Biochemist: The target is an archaeal response regulatory domain-containing protein, with this sequence: MTDEKKTILVVDDEPDIVALTSKFLKLGDFNTITCSNGKEALKIIEERHDEIALILLDIMMPGKSGWEILEEIKSNEEYNDIYVILFTVKSFNEDIQKGKKLGADGYLTKPFSGKDLLKYVEKVLGEK

The starting minibinder is: QERREKAETIAKMALDLIEDGEASLDEYSPEVQEIIESYLSYAYYEAGMSEEEARRAARRAFAYLERLAQ

Co-folded model of the target and the binder:
Amino acid sequence: MTDEKKTILVVDDEPDIVALTSKFLKLGDFNTITCSNGKEALKIIEERHDEIALILLDIMMPGKSGWEILEEIKSNEEYNDIYVILFTVKSFNEDIQKGKKLGADGYLTKPFSGKDLLKYVEKVLGEK
Amino acid sequence: QERREKAETIAKMALDLIEDGEASLDEYSPEVQEIIESYLSYAYYEAGMSEEEARRAARRAFAYLERLAQ
Repeated sequence: MTDEKKTILVVDDEPDIVALTSKFLKLGDFNTITCSNGKEALKIIEERHDEIALILLDIMMPGKSGWEILEEIKSNEEYNDIYVILFTVKSFNEDIQKGKKLGADGYLTKPFSGKDLLKYVEKVLGEK
Repeated sequence: QERREKAETIAKMALDLIEDGEASLDEYSPEVQEIIESYLSYAYYEAGMSEEEARRAARRAFAYLERLAQ
């Protein structure tokens, strides 16, 4: 087997978004890991970062914010290979600039379709 | 505002799966089904229908999706 499926970590506190996103990614031939909060996400990353090619990260989660998680991911050299796409709400220029400062690799603005999700994930992974 | 954008995302993704033959309406929870119908009504309203026309059109479209799920 020369082509291993890339694994995507999906982080969003809305269970229906997590389930639907995971289903679309699996149809796109990705493996998925899912979680609903930032604390769980960081634990998964710490334990399994070698498996993860990309993280889809909701910035609007309660508790530990997506911004804090992005910063922890991008400040750690062990996680350099992991792409991070932020789930954002409306394309506010300030959020885009903040994400760029913290090292985000892309943004997907709610509301988005599953087809947009797959296209964008494939684009980001293909741009390495 | 955030709640409505979440609901629209859920509806768009759920409908995409139905359109692609990868899901049927009855697989979704009652809450997601309500979100889908509300989204259809909103989409028809934005396309220029009155609120009443949009609601009726959404109900017909939703009934069609229910028949496909059988």

Structural biologist: All the structures and binding changes we discuss are computed predictions, not measurements.

Biochemist: Is the E19D mutant predicted to bind the target more tightly than our baseline, the starting design?

Structural biologist: No, predicted binding is essentially unchanged. Glu19, in the binder's first helix, forms a salt bridge with the target's Lys115. Aspartate keeps the charge but is one methylene shorter, and it makes no lasting contact with the target. That bridge seems dispensable, perhaps because the binder's Asp20 also pairs with Lys115. The baseline keeps Glu19.

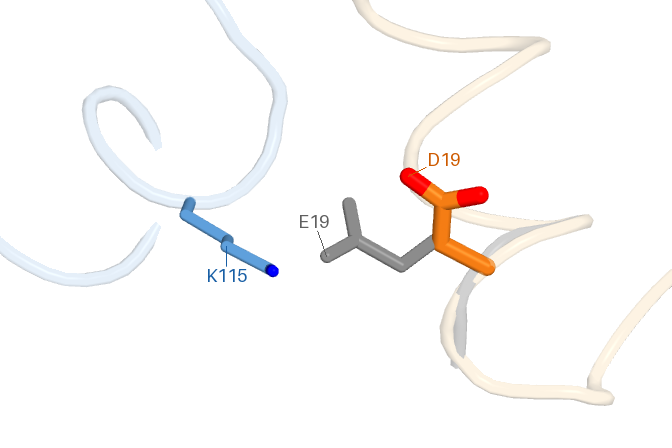
E19D beside the target's Lys115, with the old side chain in gray, the new one in orange and target residues in blue. These views use one predicted model apiece and draw its polar contacts as dashes; some don't hold up in repeat predictions, and the text doesn't count them.

Biochemist: Suppose I claim that L17H makes a better predicted binder than the baseline. Do you agree?

Structural biologist: I disagree; it is predicted to bind far worse. The binder's Leu17, also in the first helix, rests against Lys23 and Phe24 on a target helix. With histidine there, the prediction cannot place the binder with confidence, so there are no new contacts to describe. My inference is that leucine fits closely against the aromatic ring and the lysine's hydrocarbon stem, and that a flat, polar imidazole cannot reproduce that fit. Leu17 stays.

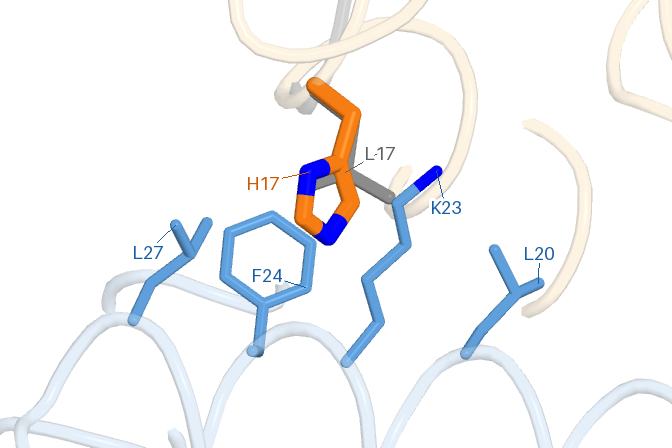
L17H with the target's Leu20, Lys23, Phe24 and Leu27.

Biochemist: Does E8D improve predicted recognition of the target?

Structural biologist: No, modelled recognition is unaffected. Glu8, in the binder's first helix, lies against Pro111 in a target loop, and the shorter aspartate does the same. Proline offers no charge to pair with, so this looks like a simple surface contact that either length can supply. We keep Glu8.

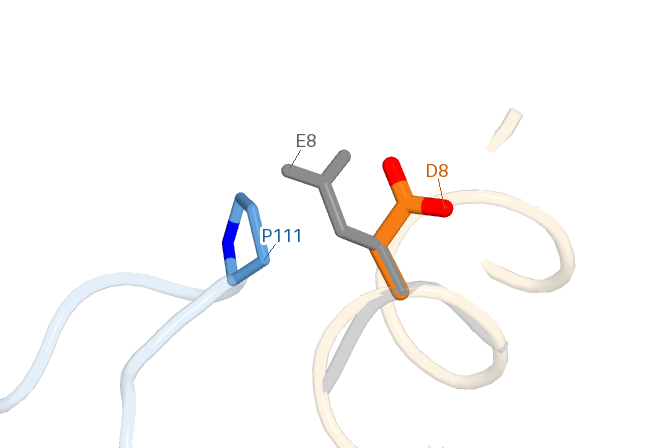
E8D next to the target's Pro111.

Biochemist: Would you expect D20S to bind less well than the baseline?

Structural biologist: No, I would expect comparable binding. Asp20, late in the binder's first helix, has a salt bridge to the target's Lys115, whereas the small, neutral serine has no persistent partner on the target. Elsewhere, the binder's Tyr28 comes into contact with the target's Leu20. That could offset the loss, or the bridge may simply be worth little, as is common for ion pairs exposed to water. Asp20 remains.

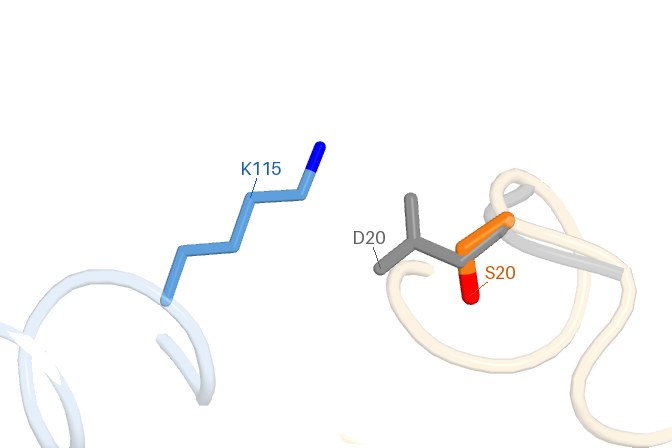
D20S near the target's Lys115.

Biochemist: What about K6D? Is its predicted binding tighter than the baseline's?

Structural biologist: Yes, it is predicted to bind more tightly. Lys6, early in the binder's first helix, forms a salt bridge with the target's Asp13 and leans on its Ile17. Aspartate reverses the charge and changes partners, pairing with the target's Lys110 and lying against its Glu14. The binder's Thr9 now touches the target's Ile17, while the binder's Met13 loses contact with Ser113.

The new aspartate also sits close to the target's Asp12 and Glu14, which should repel it. I infer that the Lys110 bridge, perhaps with the adjusted packing, outweighs that cost. Even a largely acidic patch can contain a lysine worth pairing with. K6D becomes the baseline.

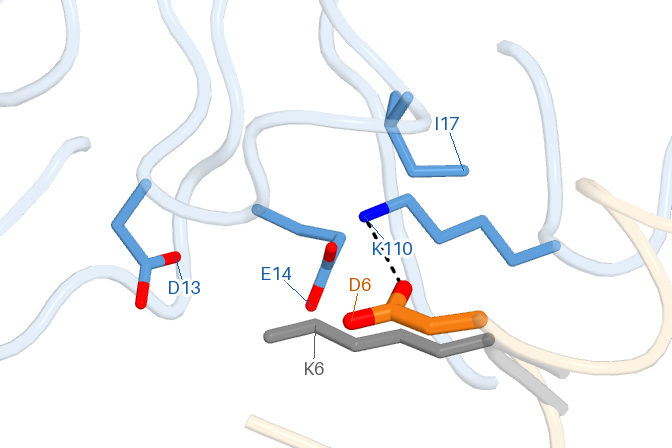
K6D among the target's Asp13, Glu14, Ile17 and Lys110.

Biochemist: On that new baseline, I propose that L17S is predicted to be a better binder. Agree or disagree?

Structural biologist: Disagree; the prediction is that it binds worse. The binder's leucine covers both Lys23 and Phe24 of the target, but serine reaches only Phe24. The binder's Met13 regains the target's Ser113, and its Tyr28 touches the target's Leu20, without making up the difference. A small hydroxyl side chain probably leaves bare some of the nonpolar surface that leucine fills. We keep Leu17.

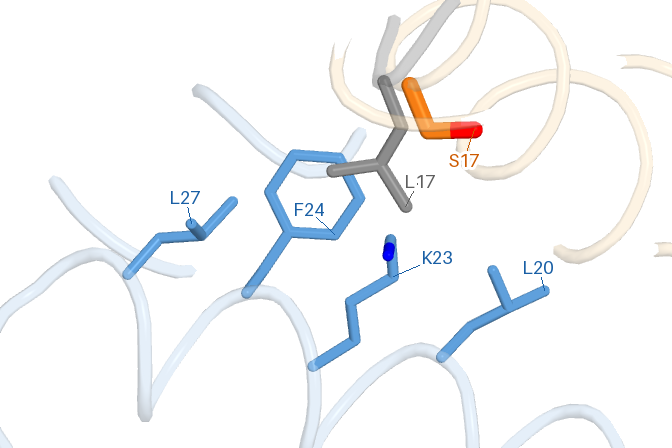
L17S facing the target's Leu20, Lys23, Phe24 and Leu27.

Biochemist: Does E8N give better modelled recognition of the target?

Structural biologist: No, predicted recognition stays about the same. Asparagine removes the charge at binder position 8 and still sits against the target's Pro111, as glutamate does. The binder's Asp6 also picks up the target's Ile17, and its Lys12 picks up Pro111 and Phe112, to no evident benefit. The proline contact apparently needs no negative charge, and Glu8 stays.

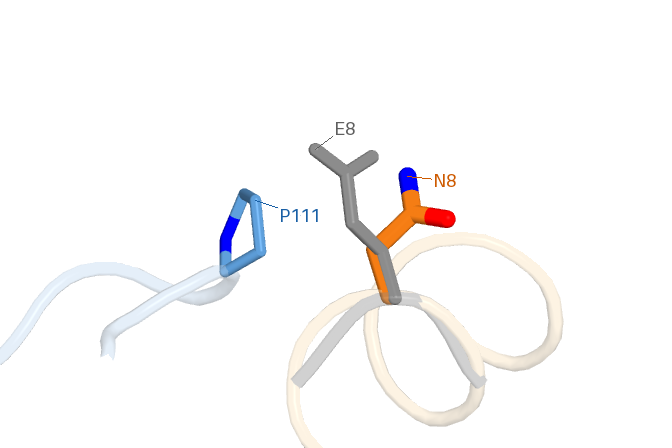
E8N beside the target's Pro111.

Biochemist: Should we expect weaker binding from L17I than from the baseline?

Structural biologist: Yes, much weaker binding is predicted. Isoleucine keeps leucine's contacts with the target's Lys23 and Phe24 and adds Leu27. The binder's Asp16 gains a hydrogen bond to the Lys115 backbone, its Tyr28 meets the target's Leu20, and its Asp6 is no longer close to the target's Asp12. However, the binder's Met13 loses its contact with Phe24.

Those contacts alone hardly explain so large a drop. Isoleucine branches right next to the backbone, which may disturb how the helix seats Met13. Taken with histidine and serine, this suggests that the site needs leucine's shape as well as its hydrophobicity. Leu17 is retained.

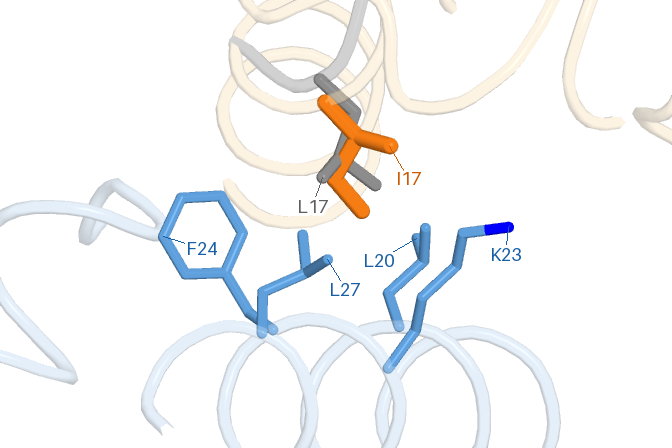
L17I with the target's Leu20, Lys23, Phe24 and Leu27.

Biochemist: Now take E8D with Asp6 in place. Is that mutant predicted to bind more tightly than the baseline?

Structural biologist: No, computed binding barely changes. Aspartate again takes over glutamate's contact with the target's Pro111. The binder's Lys12 adds contacts with Pro111 and Phe112, as it does in the asparagine mutant, and again they bring no clear gain. Glu8 stays.

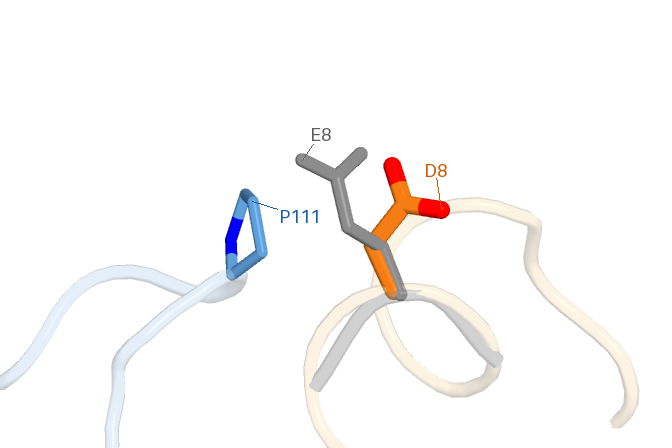
E8D against the target's Pro111.

Biochemist: My next claim is that E5A is a better predicted binder than the baseline. Do you agree?

Structural biologist: I disagree; they are predicted to be about equal. In the current baseline, Glu5, near the start of the binder's first helix, touches Val89 and Lys110 in the target's loops. Alanine keeps only the Lys110 contact. The glutamate has no salt bridge with that lysine to lose, which may be why trimming it to a methyl group costs so little. We stay with Glu5.

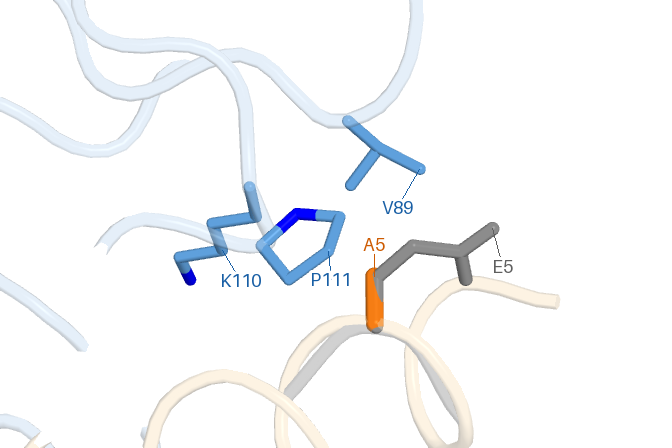
E5A near the target's Val89, Lys110 and Pro111.

Biochemist: Is the target predicted to be recognized any better with E22D?

Structural biologist: No, the prediction shows no real effect on recognition. Glu22 lies in the loop after the binder's first helix, where its backbone hydrogen-bonds to the target's Lys23 and the residue rests on Leu27. Aspartate preserves both interactions. A bond made by the main chain need not depend on side-chain length, which would account for the tolerance. Glu22 remains.

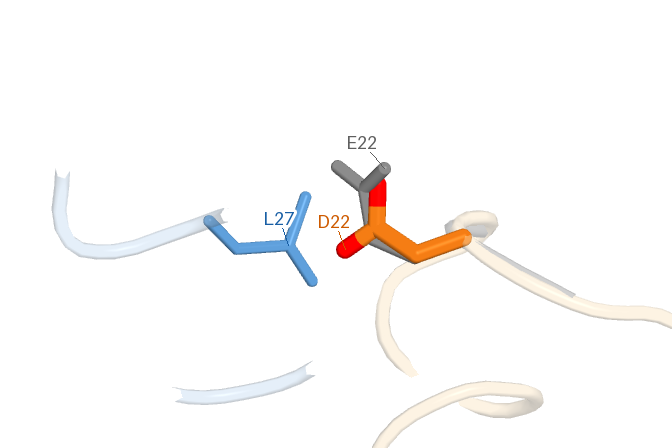
E22D alongside the target's Leu27.

Biochemist: Would you expect E2Q to bind less well than the baseline?

Structural biologist: No, similar binding is expected. Glu2, in the binder's N-terminal tail, touches the target's Val89, and the uncharged glutamine touches the target's Met60 instead. Trading one peripheral nonpolar neighbor for another seems to be an even exchange, so we keep Glu2.

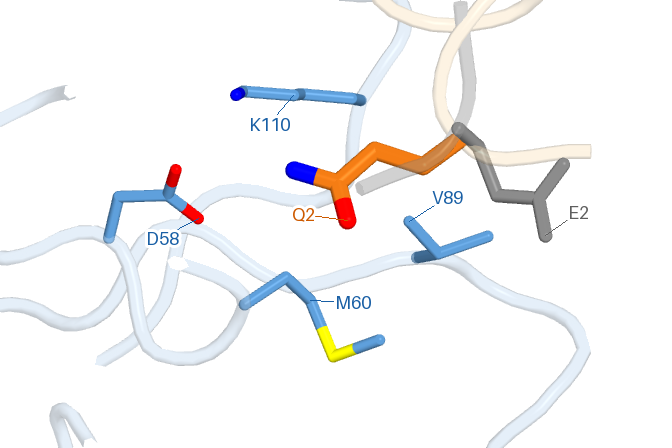
E2Q with the target's Asp58, Met60, Val89 and Lys110.

Biochemist: Does the prediction have D16E binding more tightly than the baseline?

Structural biologist: Yes, it predicts tighter binding. The binder's Asp16, in the first helix, lies against the target's Phe24 and, in this baseline, hydrogen-bonds to the backbone of Gly114. Glutamate keeps both interactions, adds contact with Ser113, and hydrogen-bonds to the Lys115 backbone too.

Gly114 and Lys115 begin a target helix, where backbone NH groups lack their usual partners and suit a carboxylate. The extra methylene probably lets the acid cap that helix more comfortably while packing against its neighbors. D16E joins K6D in the baseline.

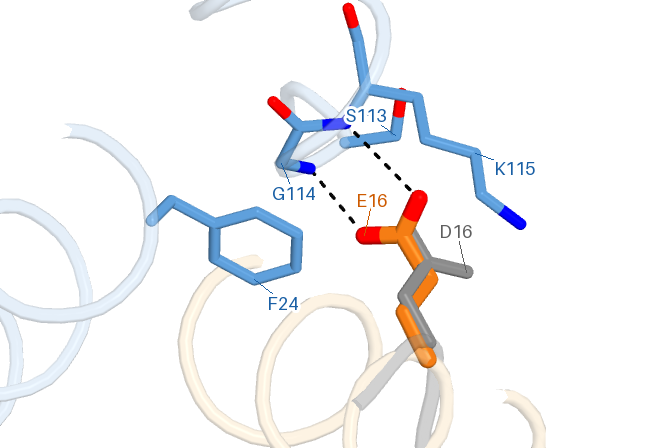
D16E with the target's Phe24, Ser113, Gly114 and Lys115.

Biochemist: Building on that, suppose I say D20L is predicted to be a better binder. Agree or disagree?

Structural biologist: Disagree; it comes out about equal in the prediction. Leucine at binder position 20 gives up aspartate's salt bridge to the target's Lys115 and only grazes Phe24. A hydrophobic side chain helps when it is buried, and this one seems too far toward the rim for that. Asp20 stays.

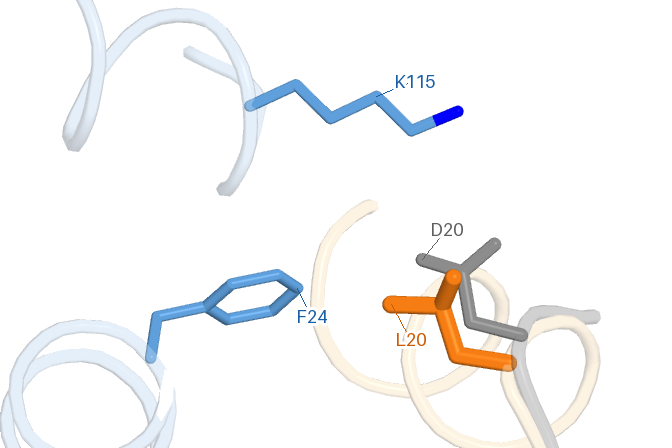
D20L near the target's Phe24 and Lys115.

Biochemist: Does E31R improve computed recognition?

Structural biologist: No, predicted recognition is much the same. Glu31, in the binder's second helix, has no stable contact with the target. Arginine forms salt bridges with the target's Glu14 and Asp16, so the charges are well matched. The contacts don't explain the lack of benefit, though stripping away water and immobilizing a long side chain could cancel the attraction. We keep Glu31.

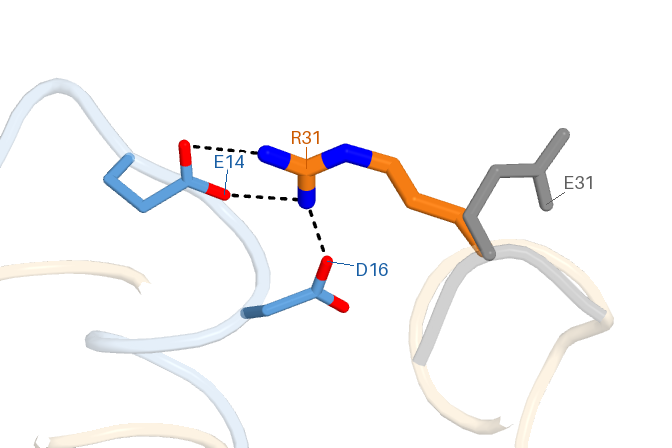
E31R with the target's Glu14 and Asp16.

Biochemist: Is E22Y predicted to bind less well than the baseline?

Structural biologist: No, comparable binding is predicted. Like glutamate, tyrosine in this binder loop makes the backbone hydrogen bond to the target's Lys23 and rests on Leu27. The ring finds no additional partner. As with aspartate, the main chain appears to matter more than the side chain, and Glu22 is retained.

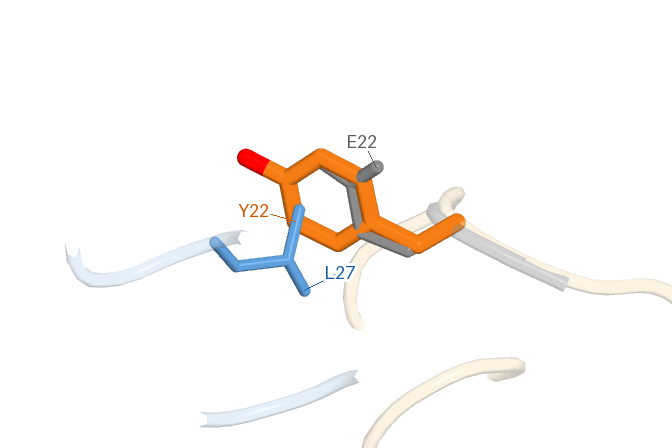
E22Y beside the target's Leu27.

Biochemist: And is D20R predicted to bind more tightly than the baseline?

Structural biologist: No, modelled binding is essentially unchanged. Reversing the charge at binder position 20 removes the salt bridge with the target's Lys115, and arginine lies against Phe24 instead. Since serine, leucine and arginine all do about as well as aspartate, I infer that the bridge contributes little. Asp20 stays.

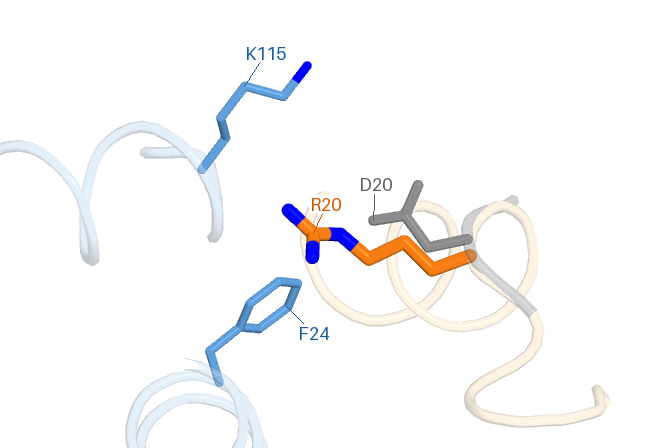
D20R with the target's Phe24 and Lys115.

Biochemist: Which design is best overall?

Structural biologist: K6D/D16E, which is predicted to bind far better than the starting design, with a confidently modelled interface. Its sequence is: QERREDAETIAKMALELIEDGEASLDEYSPEVQEIIESYLSYAYYEAGMSEEEARRAARRAFAYLERLAQ

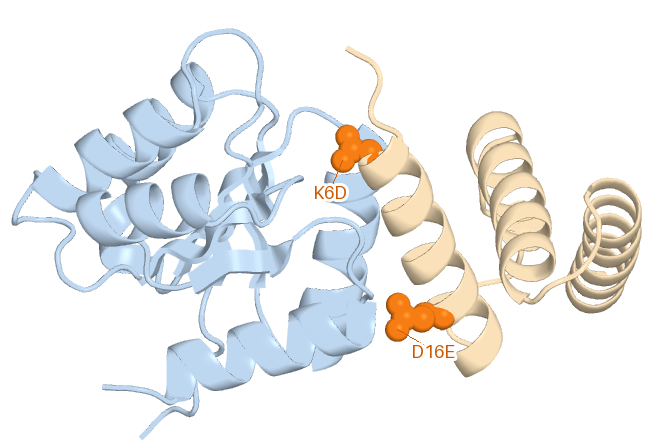
The whole final complex, with the target in pale blue, the binder in pale orange and the side chains that differ from the start as orange spheres.

Biochemist: So what does this target want from a binder?

Structural biologist: The predictions favor a helix that lays nonpolar side chains along the target's Ile17, Leu20 and Phe24. The binder's Ile10 and Met13 cover much of that surface, while Thr9 touches Ile17 and hydrogen-bonds to the Phe112 backbone. None of these is substituted here, so their importance is inferred from contacts. Binder position 17 is the most demanding one tested, favoring leucine against the target's Lys23 and Phe24.

Around that core, the predictions favor well-placed acids on the binder: aspartate at position 6 to pair with the target's Lys110, and glutamate at 16 to reach the backbone of Gly114 and Lys115. Binder positions 2, 5, 8, 19, 20, 22 and 31 tolerate the substitutions tried, without clear gain. Avoid polar or beta-branched replacements for Leu17, and don't count on an extra salt bridge or hydrophobic contact at the rim to improve predicted binding.